# Mutational analysis of a minibinder against a dehydratase medium subunit

The target was the dehydratase medium subunit from *Desulfofundulus*.

Target sequence: MSPVYARWTGERPAVVLMCPGRNVSEVLRREILLGLEEEGVPVVVQEGNGDAEELGHQAARLSPLEVGIGLDGQGKAVIHHRKLRRHQPVFTAHLNLRPEAARIVGTNAARLVKVLPFKSV

Starting binder sequence: MSREEKAIKAMFQYFEAVIKIYIPTFFEDDKDPEELEKAFEKVAKKVMEKVRKELEKSGIDGKEVEEKFEKMMKKYKKMLKEYMEEKAKQ

Folding the sequences together gives this model.
């Protein structure tokens, strides 16, 4: 049986945002998504397990753009890349102390894809 | 932290991310070590030029970052040597 590629041919490659299935802030997730949207980079949300670094690393390995974001239940967000080792994320932010920084996490993940300079948090 | 200090920090986070992503790629072609080091330096300088241009747009003189740039180049040359040593064991 052939793989079902028809639904993939109409979709753009995307950054993956990975969160736990429970106890993740919807406000933070929404702000991260808005940051990516403002930069014009597609994103797909996936459910995963682990802390932000593990989530981000898994997300980067799933992403056709090789960039992933992990957001855990503690409000920690990580931007990761497929080519980096699990414990060497690109960018880490502790959003429970600064929820306004969630938008910038999305923005910088998109800018990593576009190889553009990051915005300050 | 000042706006200038935050902008400098963000620029060096970007620089470091780009360099870390490129290092594993250099080993895909089995180039000799001297050619790998030259390619690494060329990429790093090109990215640093982009960083300097962005900082200048914000009114930050590129000389303010020169010492940090030199420190990061030394760090990444060391990482490149470690990658070459690790690959040679294979």
């Amino acid at each position: 049986m052939s793989p079902v590629y028809a639904r993939w041919t109409g979709e753009r490659p995307a950054v993956v945002l990975m969160c736990p299935g429970r106890n993740v802030s919807e406000v933070l997730r929404r702000e991260i998504l808005l940051g990516l949207e403002e930069e014009g980079v597609p994103v797909v949300v996936q459910e995963g397990n682990g802390d932000a670094e593990e989530l981000g690393h898994q997300a980067a390995r799933l992403s056709p753009l090789e960039v992933g974001i992990g957001l855990d239940g503690q409000g920690k967000a990580v931007i990761h890349h497929r080519k980096l080792r699990r414990h060497q994320p690109v960018f880490t932010a502790h959003l429970n102390l600064r929820p306004e920084a969630a938008r910038i996490v999305g923005t910088n993940a998109a800018r990593l894809v576009k190889v553009l300079p990051f915005k300050s948090v | 932290m000042s706006r200038e200090e935050k902008a400098i920090k963000a620029m060096f986070q970007y620089f470091e991310a780009v360099i870390k992503i490129y290092i594993p790629t250099f080993f895909e072609d089995d180039k000799d070590p001297e050619e790998l080091e030259k390619a690494f330096e060329k990429v790093a300088k090109k990215v640093m030029e982009k960083v300097r241009k962005e900082l200048e747009k914000s009114g930050i003189d590129g000389k303010e970052v020169e010492e940090k740039f030199e420190k990061m180049m030394k760090k990444y040359k060391k990482m490149l040597k470690e990658y070459m040593e690790e690959k040679a064991k294979q």

All structures, and all effects of mutations on binding, were computed rather than measured.

## 1. Lys6→Tyr

Lys6→Tyr, in the binder's first helix, made the modelled interaction much weaker. Lys6 had lain near the target's Arg98, so a neutral residue might have relieved repulsion between two positive charges. However, the variant could not be placed reliably on the target, and the original contact did not explain the loss.

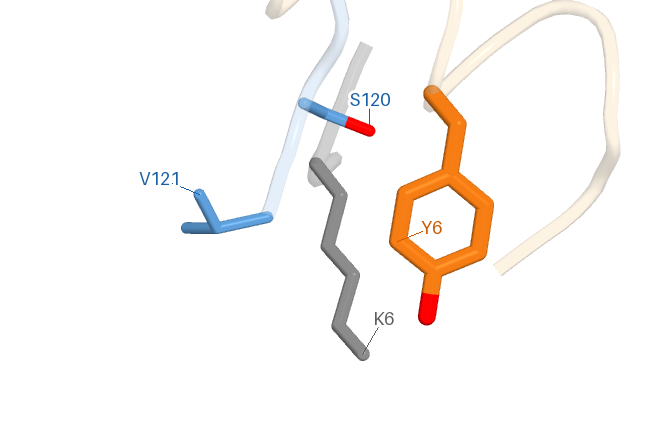
Lys6→Tyr near target Ser120 and Val121, with the old side chain in gray, the new one in orange and target residues in blue. Here and below, any dashes link polar atoms that lie close in one sampled model; the discussion ignores those that don't recur across predictions.

## 2. Ala10→Leu/Tyr14→Arg

With Ala10→Leu/Tyr14→Arg, both in helix 1, the predicted interaction became far weaker. In the parent sequence, Ala10 rested against target Phe118 and Ser120, while Tyr14 lay along the target loop from Val115 to Phe118 and hydrogen-bonded to the Val115 backbone. No dependable binding mode emerged for the variant. Leucine may have crowded a close fit, and arginine may have been a poor substitute for a ring on this nonpolar surface, but the two effects could not be separated.

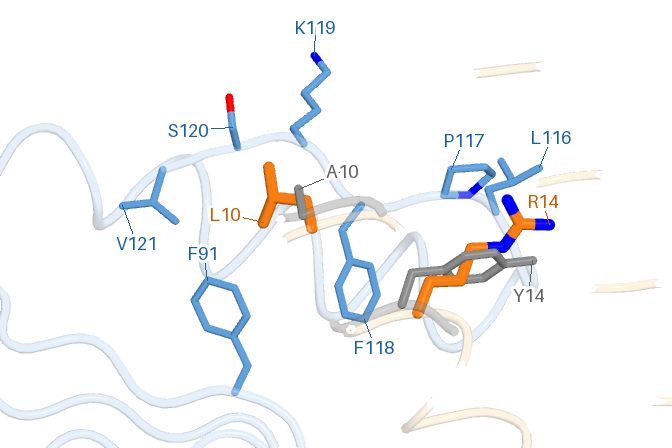
Ala10→Leu/Tyr14→Arg laid onto the parent's pose, with target Phe91 and Leu116 through Val121.

## 3. Tyr14→Trp/Val51→Leu

Tyr14→Trp/Val51→Leu left the modelled interaction essentially unchanged, and the parent sequence was retained. Trp14 covered the same target loop residues as tyrosine, with its hydrogen bond going to the backbone of Leu116 instead of Val115. Binder position 51, in helix 2, made no lasting target contact with either side chain, and binder Gln13 lost its contact with target Phe118. The loop thus appeared able to accommodate a larger aromatic hydrogen-bond donor.

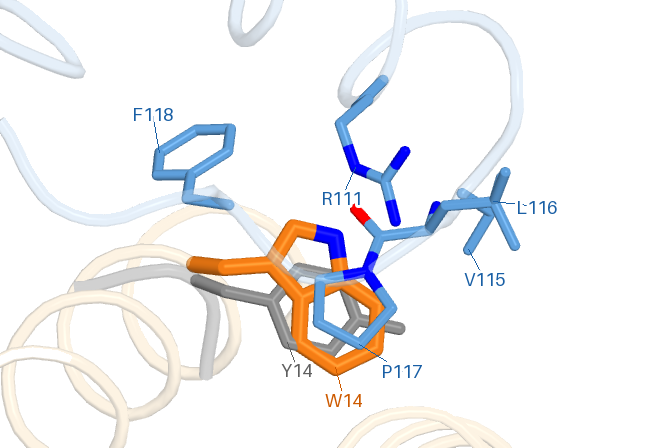
Tyr14→Trp beside target Arg111 and Val115 through Phe118.

## 4. Ile21→Leu

The single mutation Ile21→Leu weakened the modelled interaction sharply. Ile21, in helix 1, had nestled against target His81, Leu84 and Leu112, whereas the variant had no well-defined position on the target. Leucine has the same size and similar hydrophobicity but branches one carbon farther from the backbone, which suggested that this patch was sensitive to side-chain shape.

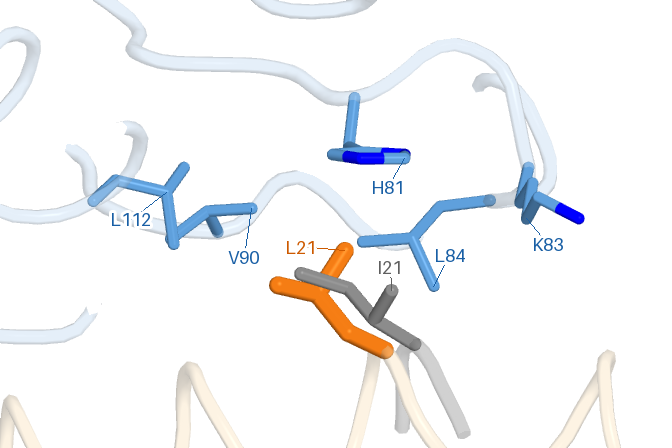
Ile21→Leu among target His81, Lys83, Leu84, Val90 and Leu112.

## 5. Gln13→Arg/Glu28→Asp

A much weaker predicted interaction followed from Gln13→Arg/Glu28→Asp. Gln13, in helix 1, had contacted target Phe91 and Phe118, and Glu28, in the following loop, had formed a salt bridge with target Lys83. The variant's placement was too uncertain to assign new contacts. Arginine may have fitted poorly beside the two rings, or the shorter aspartate may have fallen short of the lysine; neither mutation was tested alone.

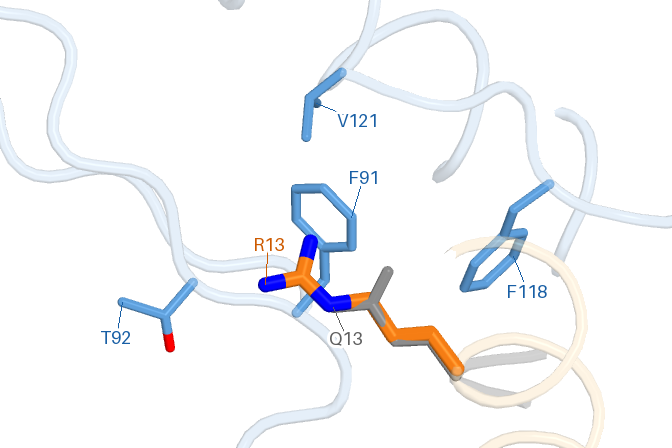
Gln13→Arg with target Phe91, Thr92, Phe118 and Val121.

## 6. Pro24→Asp

Pro24→Asp, late in helix 1, left the modelled interaction far weaker. Pro24 had only grazed target Lys83, and although an aspartate could in principle pair with that lysine, no credible complex was obtained. So slight a contact did not account for the loss. Proline may instead have mattered by shaping the end of the helix.

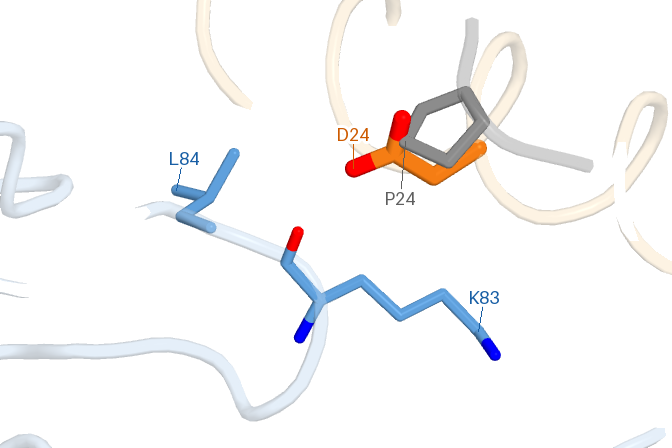
Pro24→Asp next to target Lys83 and Leu84.

## 7. Tyr14→Glu/Thr25→Glu

The computed interaction was much weaker for Tyr14→Glu/Thr25→Glu. Of these helix 1 residues, Tyr14 had covered the target loop from Val115 to Phe118, while Thr25 had merely brushed target Lys83. The variant did not settle into a reliable pose. Exchanging a ring for a carboxylate, which is costly to bury against nonpolar residues, seemed the likelier cause, although Glu25 may have contributed.

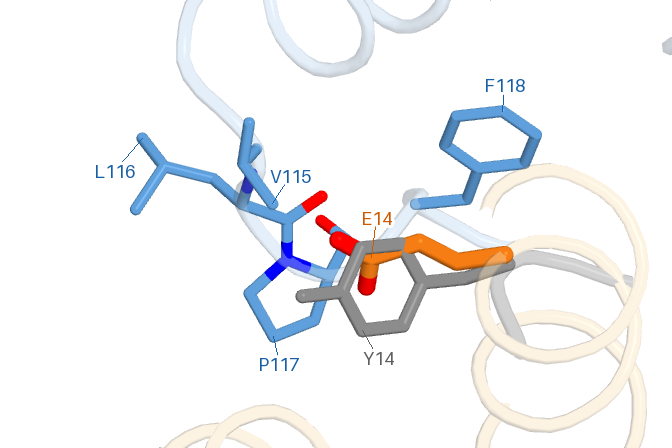
Tyr14→Glu facing target Val115, Leu116, Pro117 and Phe118.

## 8. Ala10→Leu/Val18→Ile

Ala10→Leu/Val18→Ile weakened the modelled interaction. Both mutations enlarged helix 1 side chains: Ala10 had sat against target Phe118 and Ser120, and Val18 had lightly touched target Val115. The new complex was poorly defined. Both variants carrying Leu10 had now fared worse than the parent sequence, consistent with limited room there, though each also carried another mutation.

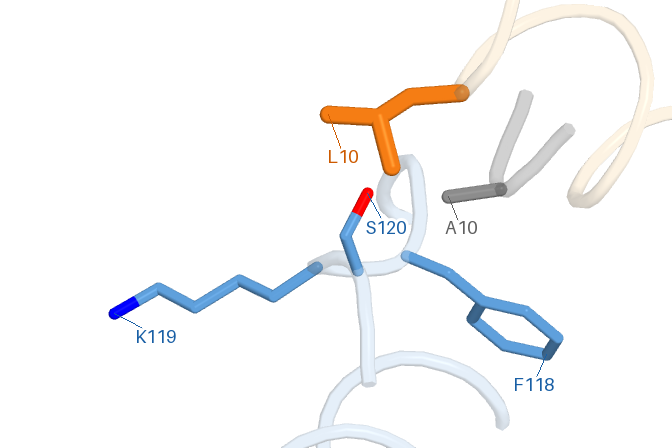
Ala10→Leu beside target Phe118, Lys119 and Ser120.

## 9. Lys6→Glu/Gln13→Phe

For Lys6→Glu/Gln13→Phe, the predicted interaction became far weaker. Glutamate could have turned Lys6's repulsion from target Arg98 into attraction, and phenylalanine could have stacked with target Phe91 and Phe118, where Gln13 had rested. Neither pairing could be assessed, because no trustworthy pose was found. Arginine and phenylalanine are both larger than glutamine, so crowding at binder position 13 was possible, as was an unexplained need for Lys6.

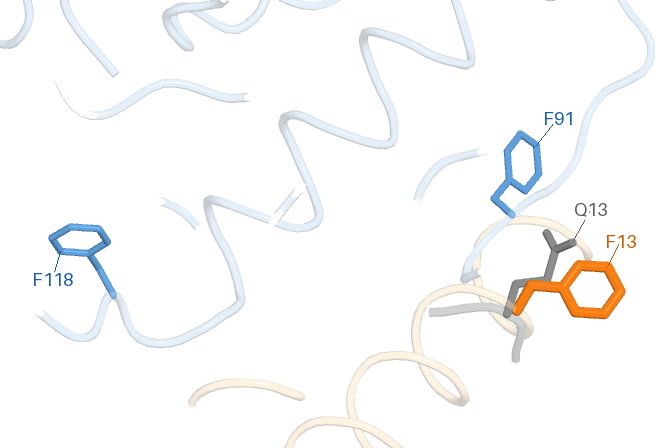
Gln13→Phe with target Phe91 and Phe118.

## 10. Tyr14→Trp/Ser58→Glu

Tyr14→Trp/Ser58→Glu made the modelled interaction much stronger, and this variant became the parent sequence. Trp14 again covered target Val115 through Phe118 and hydrogen-bonded to the Leu116 backbone. In helix 2, Ser58 had made no persistent contact, but Glu58 formed a salt bridge with target Lys119. One turn away, binder Glu54 gained salt bridges with target Arg111 and Lys119. At target Lys83, binder Ile21 gained a contact and binder Glu28 lost its salt bridge.

Because Trp14 had brought no gain when paired with Leu51, the new charge pairing was the more plausible source of the improvement. A joint effect with tryptophan remained possible.

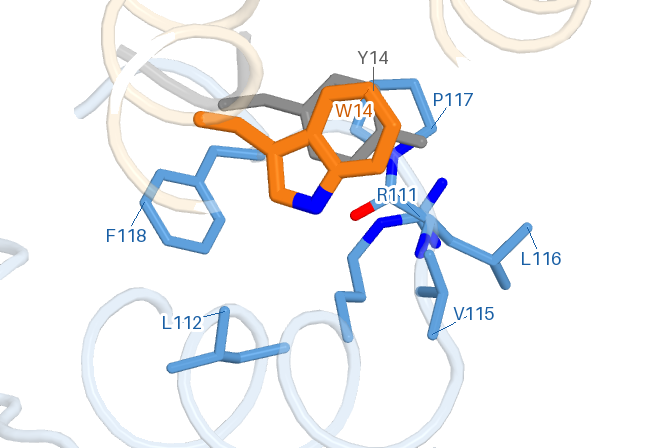
Tyr14→Trp with target Arg111, Leu112 and Val115 through Phe118.

## 11. Ala17→Leu/Glu54→Phe

Relative to the new parent sequence, Ala17→Leu/Glu54→Phe gave a far weaker predicted interaction. Ala17, in helix 1, had lain against Val90 on a target strand, and Glu54 had bridged target Arg111 and Lys119 while touching Pro117. The variant could not be positioned with confidence. Phenylalanine cannot form those salt bridges, and leucine may have been too bulky for the space at the strand; either could have caused the loss.

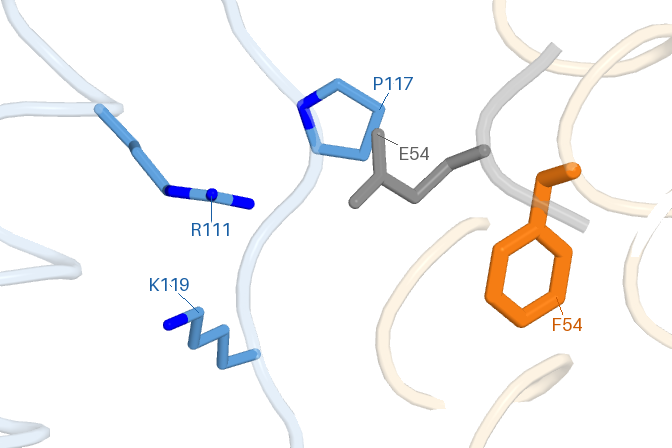
Glu54→Phe near target Arg111, Pro117 and Lys119.

## 12. Glu58→Phe

Glu58→Phe alone greatly weakened the modelled interaction. The salt bridge to target Lys119 disappeared, and Phe58 found no stable partner. Binder Glu54 also lost its bridges to target Arg111 and Lys119. New contacts, of binder Ala17 with target Phe118 and binder Ile21 with target Leu112, did not compensate. This supported the inference that Glu58 helped hold helix 2 where both glutamates could reach the target's basic residues.

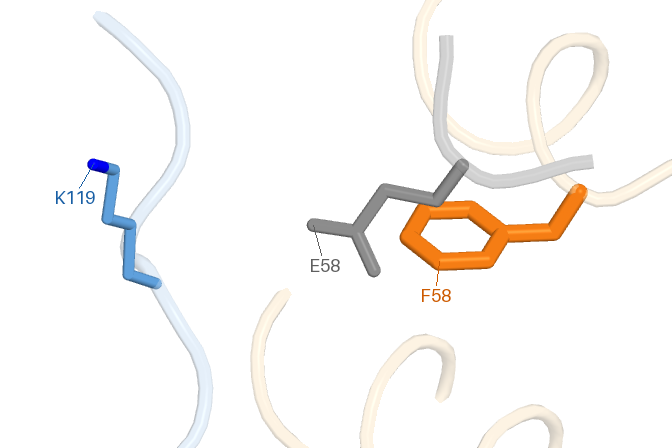
Glu58→Phe beside target Lys119.

## 13. Phe26→Leu/Val43→Phe

The predicted interaction grew stronger with Phe26→Leu/Val43→Phe, and both mutations were carried forward. Neither position 26 in helix 1 nor position 43 in helix 2 made sustained contact with the target before or after. The only contact gained was between binder Thr25 and target Lys83. Repacking within the binder may have adjusted the end of helix 1, but the contacts offered no direct explanation, and neither mutation could be credited alone.

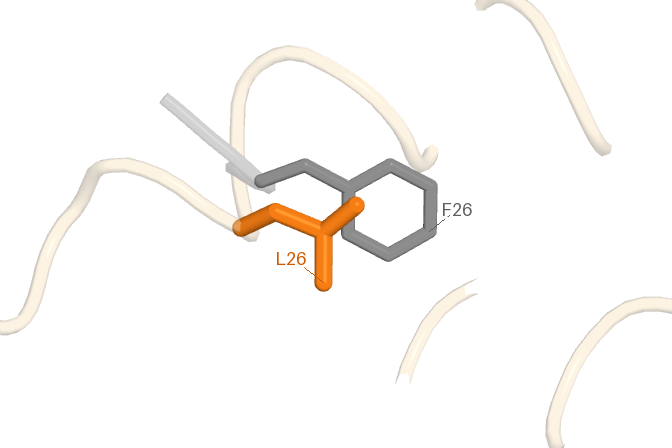
Phe26→Leu, with no target residue near enough to be drawn.

## 14. Ala17→Gly

Ala17→Gly strengthened the modelled interaction and joined the parent sequence. Alanine's methyl group had pressed on target Val90, whereas glycine made only marginal contact with it, and no new contacts appeared to explain the gain. Glycine usually destabilizes a helix, but here removing the side chain may have let helix 1 sit more comfortably against the target strand.

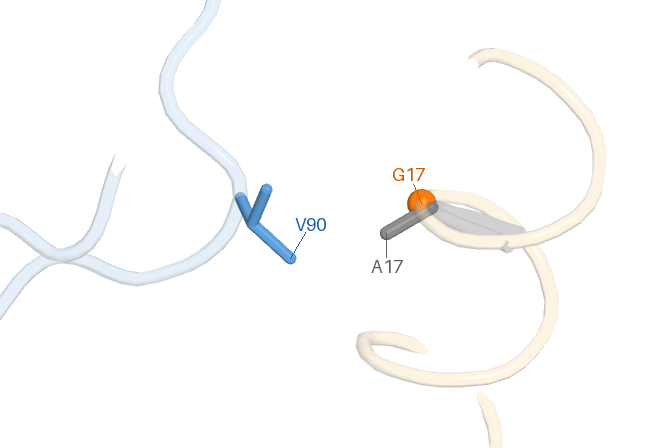
Ala17→Gly opposite target Val90.

## 15. Met11→Asn/Val18→Asn

Met11→Asn/Val18→Asn, both in helix 1, produced a much weaker computed interaction. Met11 had packed against target Pro117, but Asn11 only skimmed Pro117 and Phe118. Binder position 18 stayed peripheral, with valine lightly touching target Leu112 and asparagine both Leu112 and Val115. In helix 2, Lys50 lost its contact with target Pro117, and Glu54 lost both salt bridges.

The gains lay elsewhere: binder Lys20 hydrogen-bonded to the backbone of target Pro89, and binder Tyr83 and Glu86 engaged target Arg85. These did not offset the losses, suggesting that one or both nonpolar side chains had supported the fit around the target's Pro117 loop.

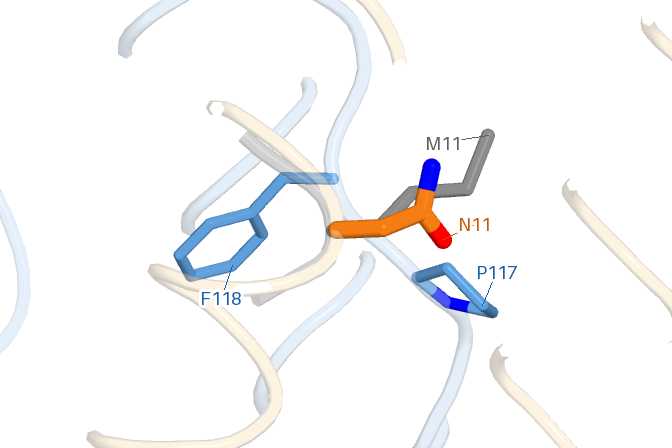
Met11→Asn next to target Pro117 and Phe118.

## 16. Trp14→Ile/Glu28→Val

With Trp14→Ile/Glu28→Val, the modelled interaction was far weaker. In the parent sequence, Trp14 spanned target Val115 through Phe118, and Glu28 was once more paired with target Lys83. The variant yielded no convincing bound arrangement. Isoleucine lacks both the broad ring and the NH group that bonded to target Leu116, and valine cannot form a salt bridge. Since variant 10 had improved despite losing the Glu28 bridge, removal of tryptophan probably mattered more, though this was not isolated.

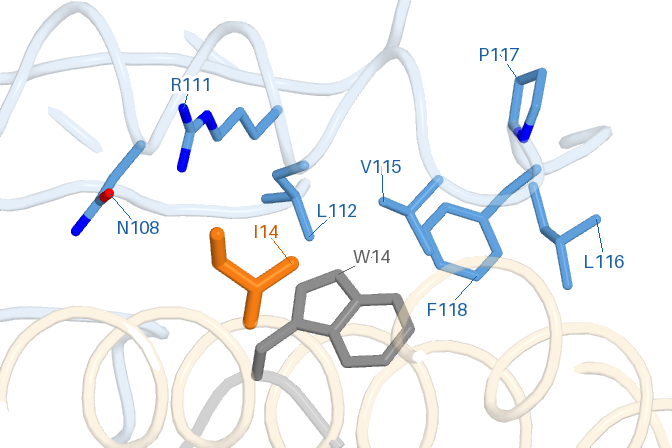
Trp14→Ile with target Asn108, Arg111, Leu112 and Val115 through Phe118.

## 17. Gly17→Ser/Glu54→Arg

Gly17→Ser/Glu54→Arg made the predicted interaction much weaker, and the binder shifted on the target. Ser17 contacted target Val90 and Phe118, where glycine had scarcely reached Val90. Arg54 kept none of glutamate's contacts with target Arg111, Pro117 and Lys119, plausibly because like charges repelled.

Binder Ala10 and Ile21 parted from target Phe118 and Lys83, respectively, and binder Lys50 lost its hydrogen bond to target Val115. Binder Lys20, Ile21 and Tyr83 instead reached target Pro89, Leu112 and Arg85, respectively. Charge reversal was a likely cause of the loss, but added bulk at binder position 17 may have shared in it.

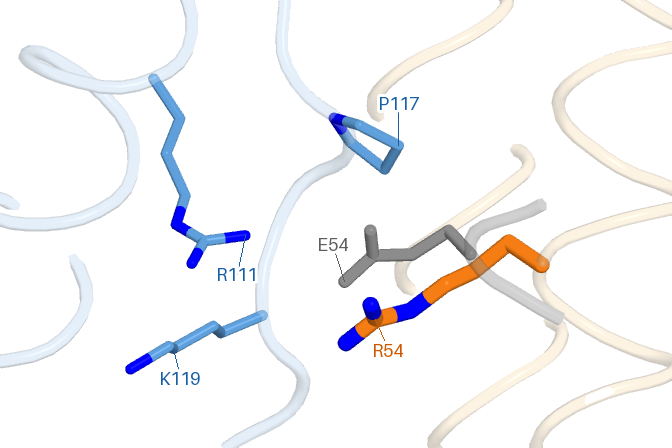
Glu54→Arg near target Arg111, Pro117 and Lys119.

## Final design and target preferences

The best design carried Tyr14→Trp/Ala17→Gly/Phe26→Leu/Val43→Phe/Ser58→Glu. Its modelled interaction was much stronger than that of the starting binder, and its interface was predicted with confidence.

Final binder sequence: MSREEKAIKAMFQWFEGVIKIYIPTLFEDDKDPEELEKAFEKFAKKVMEKVRKELEKEGIDGKEVEEKFEKMMKKYKKMLKEYMEEKAKQ

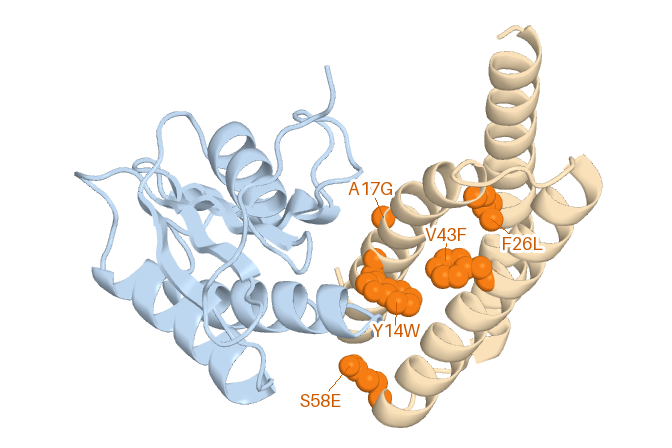
The final complex, with the target in pale blue, the binder in pale orange and side chains that differ from the start as orange spheres.

The predictions favored a binder built around the target loop from Val115 to Ser120. Binder position 14 suited an aromatic side chain able to donate a hydrogen bond to the loop's backbone, either tryptophan or tyrosine. Around it, the binder's small Ala10 met target Phe118 and Ser120, its nonpolar Met11 met Pro117, its Gln13 met Phe91, and its Lys50 bonded to the Val115 backbone. Glutamates at binder positions 54 and 58 were favored opposite target Arg111 and Lys119, a pairing that accompanied the largest predicted gain.

Farther along helix 1, the models preferred glycine to alanine at position 17, facing target Val90, and isoleucine to leucine at position 21, against target His81, Lys83 and Leu84. Binder Thr25 and Glu28 completed the contacts with target Lys83, while binder Leu26 and Phe43 were favored as a pair without steadily touching the target.

The predictions argued most directly against Tyr6, Leu21, Asp24 and Phe58 in the binder, each of which was tested alone. Less certainly, because the mutations came in pairs, they disfavored larger residues at positions 10, 13 and 17, asparagines at 11 and 18, a nonaromatic residue at 14, and loss of the negative charge at 54.